Interviewer: The target is Glutaredoxin 3 from Halomonas: MKAIVYSKENCGYCVRVKALLKNKGVDVTEILITDENKQHALDALTAANEGATVVVRQVPQVIIDEKYIGGYQQVCKFYGINV

The starting antibody Fv, numbered sequentially along each chain, is: VH: QVQLQQSDAELVKPGASVKISCKASGYTFTRNLIHWVKQKPEQGLEWIGYISLNSGRAKYNEKFKGKATLTADKSSSTAYMQLNSLTSEDSAVYFCKMLYSPYWGQGTTLTVSS VL: DIVMTQSQKFMSTSLGNRVSVTCKASQNIADLLAWFQQKPGQSPKTLIYSASSRQSGVPDRFTGSGSGTDFTLTINNVQSEDLAEYFCQQLLFPPYTFGGGTKLEIK

Predicted complex (target, then binder):
């Protein structure tokens, strides 16, 4: 199982979601969103979201096995973890 | 550094089919959607749909279901659009593009003439 | 479907003037709007993404503004090379619809 985590510096939920995914044995790739890569990040998130735009208001934004899951709360829900 | 290269212009007869290609090069991401757009002379742009180069899954504007069929060849990073049952209303320039990133194909002119 | 309306099909101006091209969405699209320039015989070129972010290599005389439903592309100090058609596109939901276009003529 592979995940992509879009993140930024100084992001507590990004740290928490990476730890959660690693505890589940998921292979995590982290990508810091910058002004230089924002358009490519939106293209990738949109591709993972069945061609519908992902509105990125906060980080993390997580893709698992090519499917957009969401932020920290949505990843918790994906694993049945109450938050 | 991403480039979208489309196939050459086509002149075809009514009732025929045509297949237009869009090859992506310089791509560094593991997934990509290729979007297709129609432009008739003196008219606006219409979004046709997209194809995933990775999964081969497509989504269509309802207007183009039955007219367009989108396919992909992952190994060559090439998207294809087949247009069926051609009429003069299908005469247009067709573009492939990415949605957010500023990459457009050069366009493929289709002329349907009897 | 989200309808994108560019109310002016044609605009005419003189070199050095300021012009504003407008685009209205039929529903709130936040800042998920792009502006394109298309010169005769060419592919569209991205000018503005996310309503107000200028694409790399685009002159700073092009500015985008607005959010929600009302958007404006402003061209300051119009140059002869700005002779083109200008389109908006909403990027919120498929079908990813375009405005009808605005042709800018320079006298």
């Amino acid at each position: 199982m592979k995940a992509i985590v879009y993140s930024k510096e100084n992001c507590g939920y990004c740290v928490r979601v990476k730890a959660l995914l690693k505890n589940k044995g998921v292979d995590v790739t982290e990508i810091l969103i910058t002004d230089e890569n924002k358009q490519h990040a939106l293209d990738a998130l949109t591709a993972a979201n069945e061609g519908a735009t992902v509105v990125v208001r906060q980080v993390p934004q997580v893709i698992i096995d090519e499917k957009y899951i969401g932020g920290y709360q949505q990843v918790c829900k994906f694993y049945g973890i109450n938050v | 550094q991403v480039q979208l290269q489309q196939s050459d212009a086509e002149l075809v007869k009514p009732g025929a089919s045509v297949k237009i290609s869009c090859k992506a090069s310089g791509y560094t991401f593991t997934r990509n959607l290729i979007h297709w757009v129609k432009q008739k002379p003196e008219q606006g742009l219409e979004w046709i749909g997209y194809i995933s180069l990775n999964s081969g899954r497509a989504k269509y504007n309802e207007k183009f279901k039955g007219k367009a069929t989108l396919t992909a060849d992952k190994s060559s990073s090439t998207a294809y659009m087949q247009l069926n049952s051609l009429t003069s209303e299908d005469s247009a320039v067709y573009f492939c593009k990415m949605l957010y990133s500023p990459y457009w194909g050069q366009g493929t002119t289709l002329t349907v003439s009897s | 479907d989200i309808v994108m309306t560019q109310s002016q099909k044609f605009m005419s101006t003189s070199l050095g003037n300021r012009v504003s091209v407008t685009c209205k969405a039929s529903q709130n699209i936040a800042d998920l709007l792009a502006w394109f320039q298309q010169k005769p015989g060419q592919s569209p070129k991205t000018l503005i993404y996310s309503a107000s972010s200028r694409q790399s290599g685009v002159p700073d005389r092009f500015t985008g503004s607005g959010s929600g439903t009302d958007f404006t592309l402003t061209i300051n100090n119009v140059q002869s090379e700005d002779l083109a058609e200008y389109f908006c596109q909403q990027l919120l939901f498929p079908p990813y619809t375009f405005g009808g276009g605005t042709k800018l003529e320079i006298k």

Designer: All structures and outcomes here are computed, not measured.

Interviewer: Take HC Y100->A + LC P94->A. HC Y100 rests against target Q39, L42 and T53, and its backbone hydrogen-bonds to Q39 and D43. LC P94 grazes target G51 and A52. Is predicted binding worse?

Designer: Yes, worse. No reliable pose emerges, possibly because alanine cannot cover the surface the ring occupies.

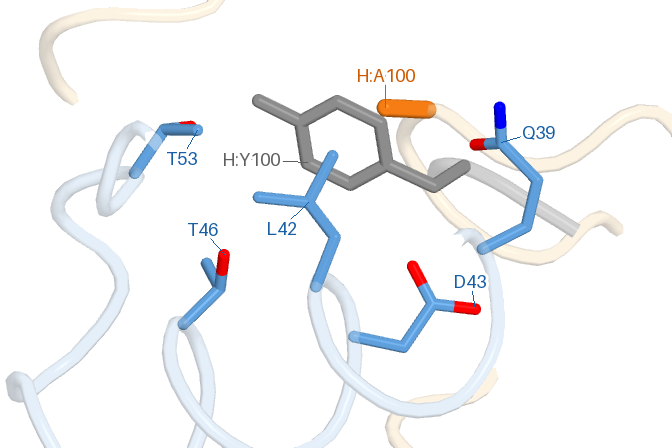
HC Y100->A, old side chain gray and new orange, with target Q39, L42 and D43 in blue. Throughout, dashed lines are the polar contacts of just the one model drawn; the description keeps to bonds found in a majority of the models.

Interviewer: HC L99->F + HC Y100->D + HC P102->L replaces that ring and its neighbors, which brush target Q39, D43, T46 and T53. Does predicted affinity rise or fall?

Designer: It falls, and the pose is uncertain. Aspartate near target D43 may bring charge repulsion.

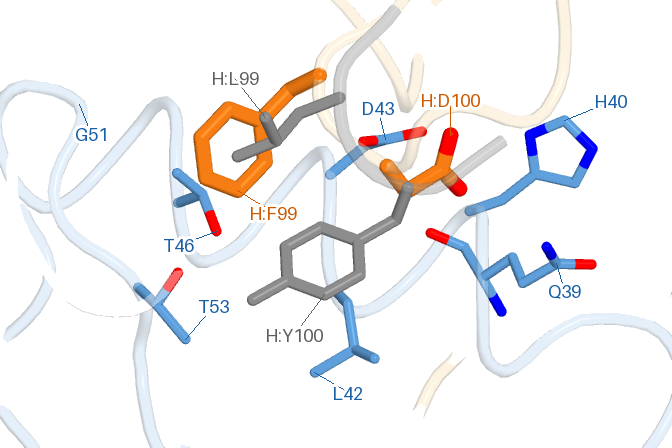
HC Y100->D + HC L99->F, overlaid on the earlier pose near target Q39, D43 and T46.

Interviewer: In HC N54->H + HC Y100->F, the old asparagine hydrogen-bonds to target E66. True or false: predicted binding changes little.

Designer: False; it improves greatly, making this the baseline. HC H54 keeps the bond and also packs against target E66, while HC F100 retains its contacts and adds packing against target D43. A closer fit at either site could explain the gain.

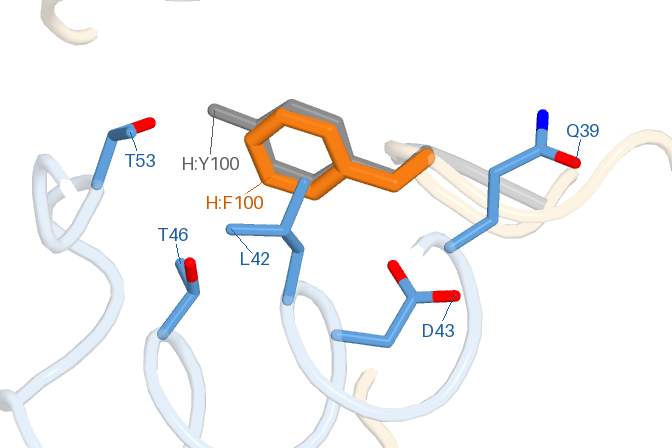
HC Y100->F beside target Q39, L42, D43 and T53.

Interviewer: HC Y50->K + LC Y96->L replaces tyrosines that hydrogen-bond to the target backbone, the first at E50, the second at G51 and T53. Is weaker binding expected?

Designer: Yes, much weaker, with no dependable pose. The rigid rings probably position their hydroxyls against this target loop.

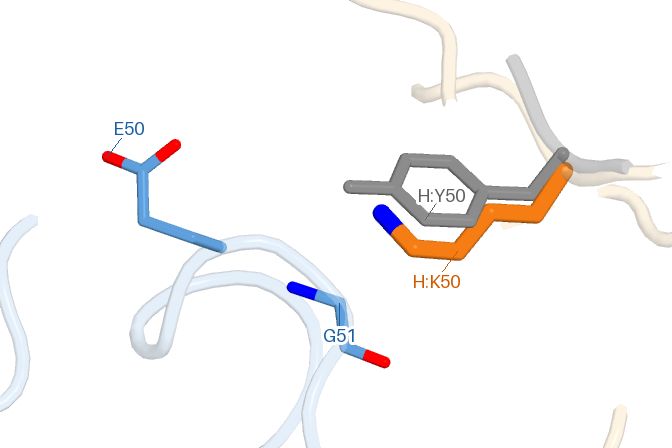
HC Y50->K, overlaid on the earlier pose near target E50 and G51.

Interviewer: HC F29->T + HC F100->T + LC P94->T changes a ring against target H40, the ring over Q39 and L42, and a light contact with G51. Is modelled affinity gained or lost?

Designer: Much is lost, and placement is uncertain. Small, polar threonines probably cannot replace the aromatic packing.

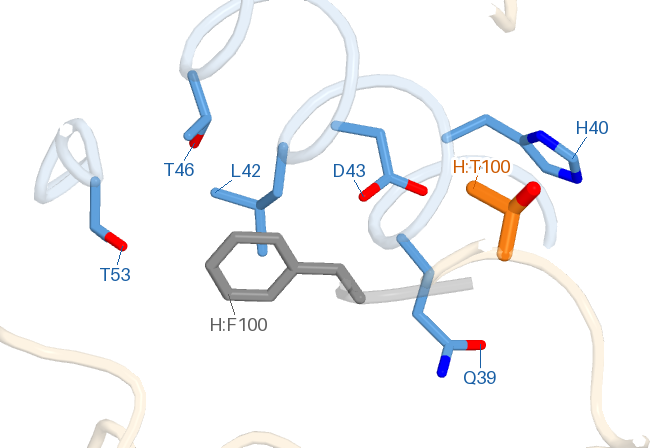
HC F100->T, overlaid on the earlier pose near target Q39, L42 and D43.

Interviewer: Consider HC S101->A + LC L92->P. The serine hydrogen-bonds to target H40 and D43; the leucine skims T53 and V55. Is predicted binding about the same?

Designer: No, it deteriorates sharply, without a reliable pose. Alanine lacks the hydroxyl, and proline may distort the LC loop.

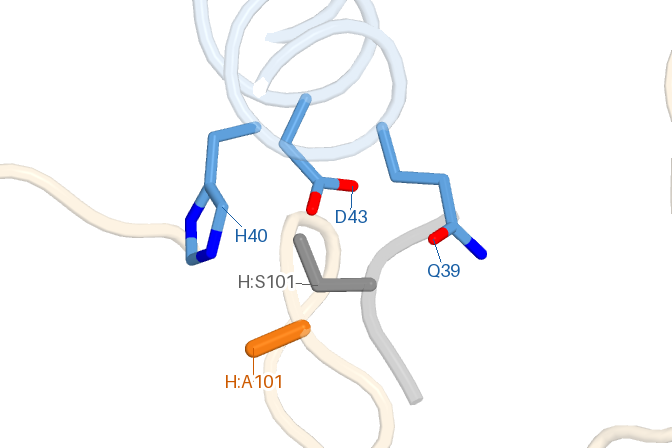
HC S101->A, overlaid on the earlier pose near target H40 and D43.

Interviewer: Now HC F29->Y + HC S55->K + HC R57->K + LC P94->L. The phenylalanine lies against target H40, the serine has no lasting contact, and the arginine and proline graze target E50 and G51, respectively. Is predicted binding worse?

Designer: No, better, and this becomes the baseline. HC K57 forms a salt bridge with target E50, LC L94 packs against G51, and HC K55 brushes E50 and E66. HC Y29 makes no stable contact here. Charge pairing and added packing may both contribute.

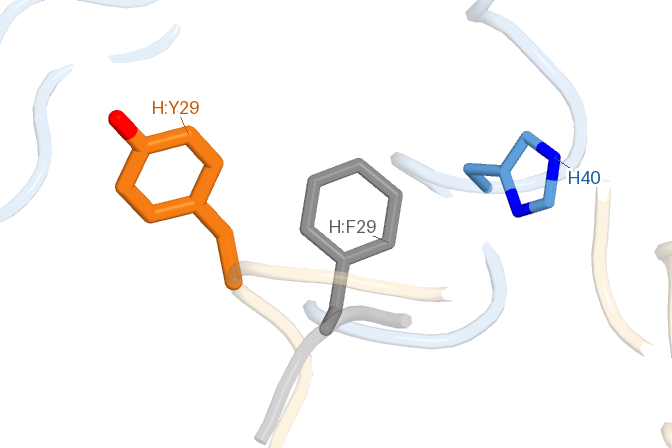
HC F29->Y beside target H40.

Interviewer: HC F100->W + LC L92->A + LC Y96->I alters the ring on the target helix, a faint contact with target V55, and the tyrosine bonded to G51 and T53. Which way does predicted affinity move?

Designer: Far down. HC W100 preserves the ring's contacts, but LC I96 disengages and HC K59 loses its hydrogen bond to the backbone of target E50. That suggests the missing tyrosine matters more than the larger ring.

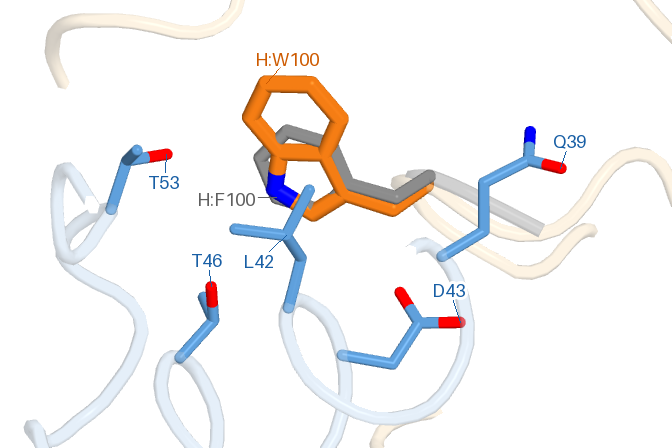
HC F100->W beside target Q39, L42 and D43.

Interviewer: In HC N32->F + HC F100->V + LC L91->V, the asparagine has no stable contact, while the leucine's backbone bonds to target T53, which the ring also touches. True or false: predicted binding hardly changes.

Designer: False; it deteriorates greatly. The backbone bonds survive, HC F32 grazes target A47 and HC Y27 gains contact with H40. However, HC V100 loses packing against target D43 and T53, probably because valine is too short.

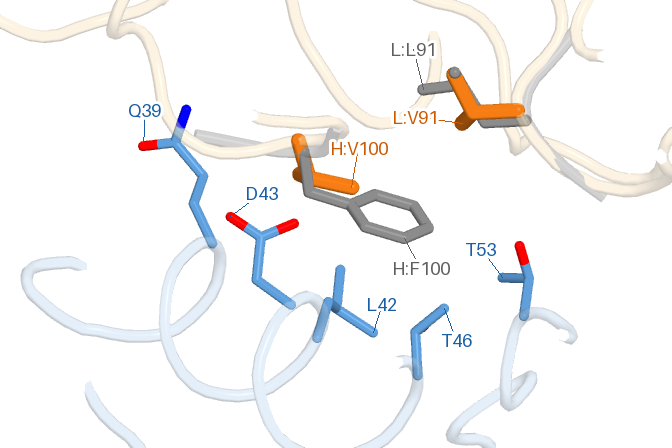
HC F100->V + LC L91->V beside target L42, D43 and T53.

Interviewer: HC L33->F + HC Y103->R + LC L94->D replaces side chains lying against target T46 and A47, H40, and G51, respectively. Should we expect worse binding?

Designer: Yes, far worse. HC F33 meets target A47, E50 and G51, but both new charged residues disengage. The HC K57 salt bridge and the HC S101 bonds to target D43 also disappear, suggesting that the disruption spreads.

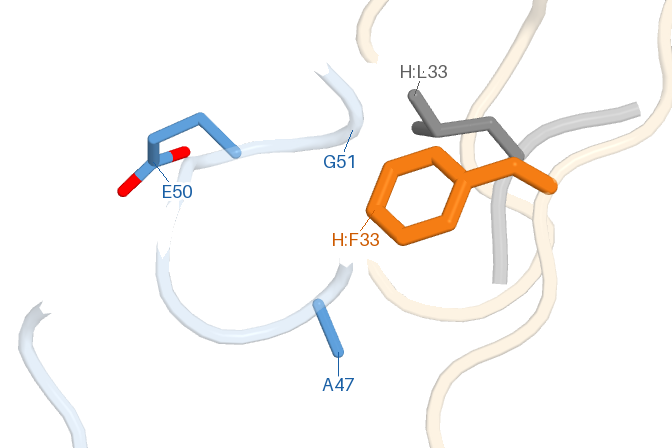
HC L33->F near target A47, E50 and G51, with the old binder overlaid on the new pose.

Interviewer: What about HC R31->K + LC D31->E? The arginine packs against target E66 and forms a salt bridge with it; the aspartate has no regular partner. Does computed affinity rise or fall?

Designer: It falls steeply. The pose shifts, with HC K31 against target G51 and LC E31 hydrogen-bonded to target T29. Bonds to target E50, Q39 and T53 are lost, so even conservative substitutions can apparently displace an interface.

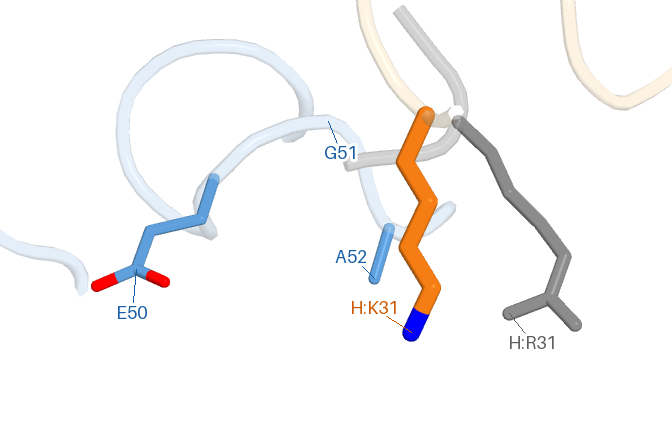
HC R31->K near target E50, G51 and A52, with the old binder overlaid on the new pose.

Interviewer: HC L33->K + LC L91->S replaces one leucine against target T46 and A47 and another whose backbone bonds to T53. Is predicted binding largely conserved?

Designer: No, it is far weaker, with no trustworthy pose. Burying lysine's charge against the helix may be costly.

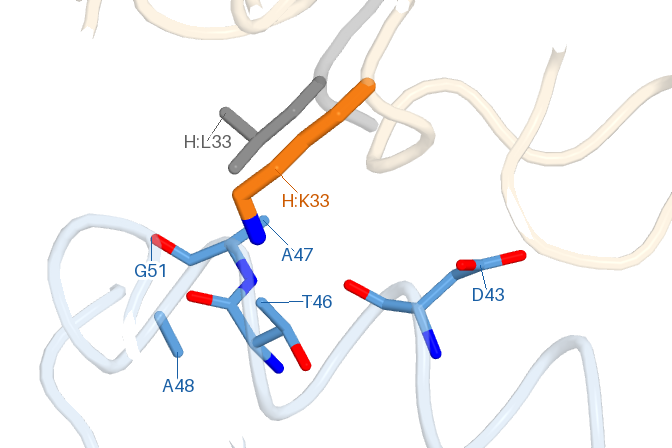
HC L33->K, overlaid on the earlier pose near target T46 and A47.

Interviewer: LC L91->D + LC L94->Y changes the leucines at target T53 and G51. Is modelled binding worse?

Designer: Yes, much worse. Charge or bulk may suit this loop poorly, but the pose is too uncertain to tell.

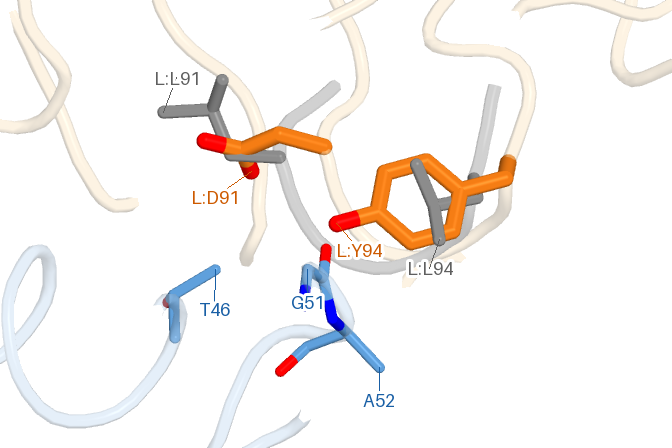
LC L94->Y + LC L91->D, overlaid on the earlier pose near target T46, G51 and A52.

Interviewer: HC F100->L + LC L94->M swaps the ring on the target helix and the leucine at target G51. Is predicted affinity gained or lost?

Designer: Lost. LC M94 still meets target G51, and HC S101 gains packing against Q39, but HC L100 no longer packs against Q39 or T53. Hydrophobicity alone seems insufficient without the ring's breadth.

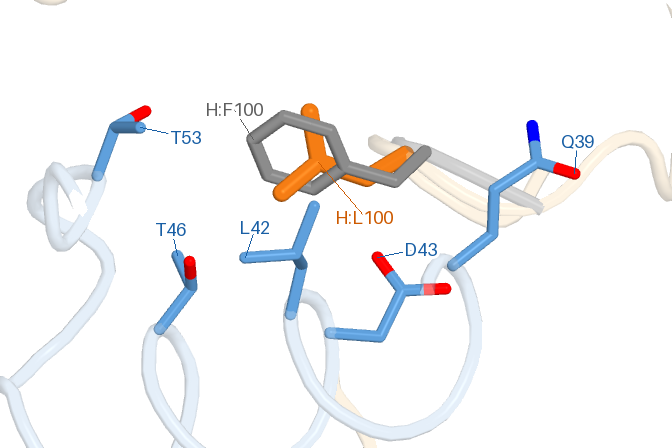
HC F100->L beside target Q39, L42, D43 and T53.

Interviewer: Take HC S101->A + LC Q55->H + LC L92->Q + LC Y96->N. The serine, glutamine and tyrosine hydrogen-bond to target D43, Q39, and G51 and T53, respectively; the leucine skims T53 and V55. True or false: predicted binding barely moves.

Designer: False; it drops sharply. HC A101 keeps its backbone bond and packs against target Q39, LC H55 still bonds to Q39, and HC Y103 gains a bond to H40. But LC N96 disengages, and losing the serine and tyrosine hydroxyls probably outweighs those gains.

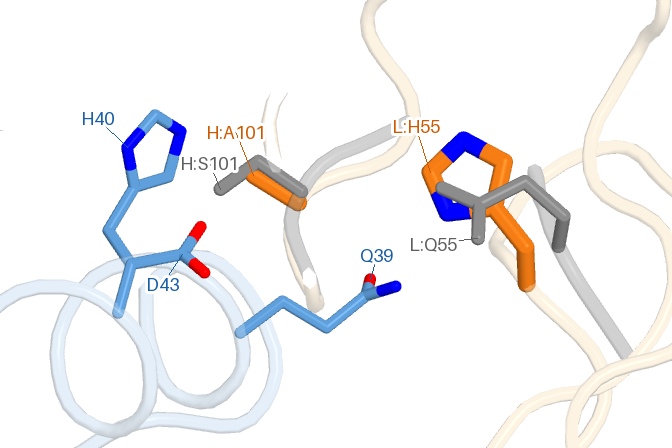
HC S101->A + LC Q55->H beside target Q39, H40 and D43.

Interviewer: In HC T30->M + HC R31->K + LC F93->R, only the old arginine has a steady partner, target E66. Is predicted binding worse?

Designer: No, better, so this becomes the baseline. HC K31 keeps the salt bridge, while the other two make no lasting contact. The contacts do not explain the gain. The same lysine appears in the shifted variant, so its accompanying substitutions seem to matter.

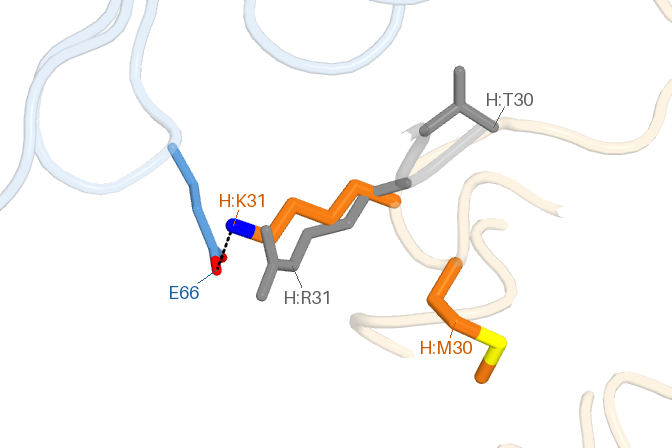
HC R31->K + HC T30->M with target E66.

Interviewer: HC K59->R + HC F100->I + HC S101->D + HC P102->V alters a bond to target E50, the ring on the helix, bonds to D43 and a glancing contact with Q39. Does expected affinity rise or fall?

Designer: It falls greatly, with no credible pose. Losing the ring and placing an acid beside target D43 are both plausible causes.

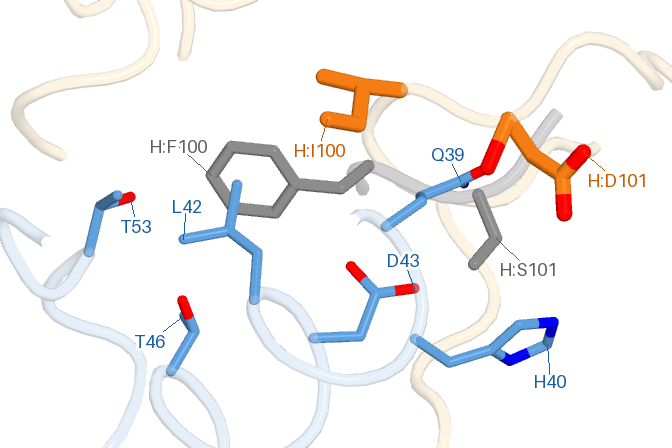
HC F100->I + HC S101->D, overlaid on the earlier pose near target Q39, L42 and D43.

Interviewer: Consider HC Y29->F + HC N32->Q + LC L92->F. In this baseline, the tyrosine touches and hydrogen-bonds to target H40. The asparagine brushes target D43, A44 and A47, and the leucine T53 and V55. Is predicted binding nearly unchanged?

Designer: No, it is far worse, and placement is unreliable. Phenylalanine cannot make that hydrogen bond, and the two larger side chains may crowd the interface.

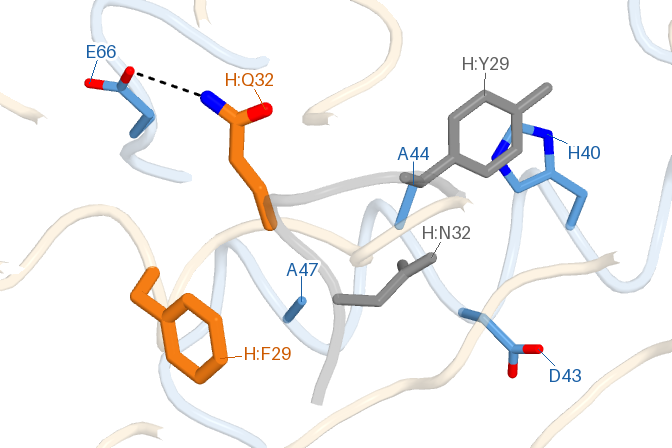
HC N32->Q + HC Y29->F, overlaid on the earlier pose near target H40, D43 and A47.

Interviewer: Which design is best overall?

Designer: The one carrying HC F29->Y + HC T30->M + HC R31->K + HC N54->H + HC S55->K + HC R57->K + HC Y100->F + LC F93->R + LC P94->L. It is predicted to bind far better than the start, with a confidently modelled interface.

Its sequence is: VH: QVQLQQSDAELVKPGASVKISCKASGYTYMKNLIHWVKQKPEQGLEWIGYISLHKGKAKYNEKFKGKATLTADKSSSTAYMQLNSLTSEDSAVYFCKMLFSPYWGQGTTLTVSS VL: DIVMTQSQKFMSTSLGNRVSVTCKASQNIADLLAWFQQKPGQSPKTLIYSASSRQSGVPDRFTGSGSGTDFTLTINNVQSEDLAEYFCQQLLRLPYTFGGGTKLEIK

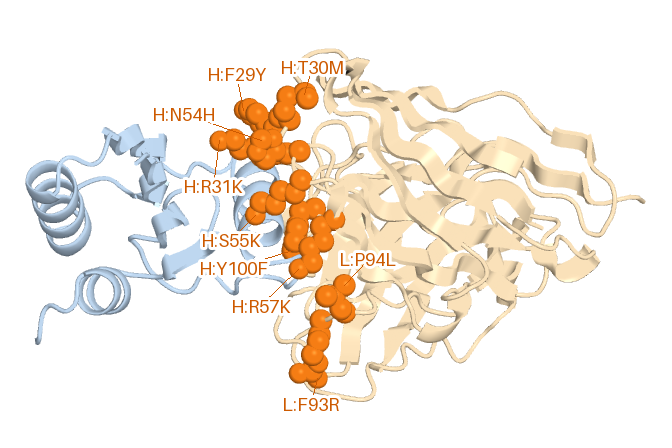
The final complex, target pale blue and binder pale orange, with side chains that differ from the start as orange spheres.

Interviewer: What does this target want from a binder?

Designer: No substitution appears alone, so individual preferences are inferred. At the target helix, the predictions favor phenylalanine at HC 100 across Q39, L42 and D43, serine at HC 101 bonding to D43, leucine at HC 33 against T46 and A47, and tyrosine at HC 29 beside H40.

Along the target loop from E50 to T53, they favor hydrogen-bonding tyrosines at HC 50 and LC 96, with leucines at LC 91 and LC 94. The target's acids suit positive charges and hydrogen-bond donors: HC K57 for E50, and HC K31 and HC H54 for E66.

They disfavor variants that shrink the HC 100 ring, remove those tyrosines, put acids near target D43 or replace the interface leucines with charged residues.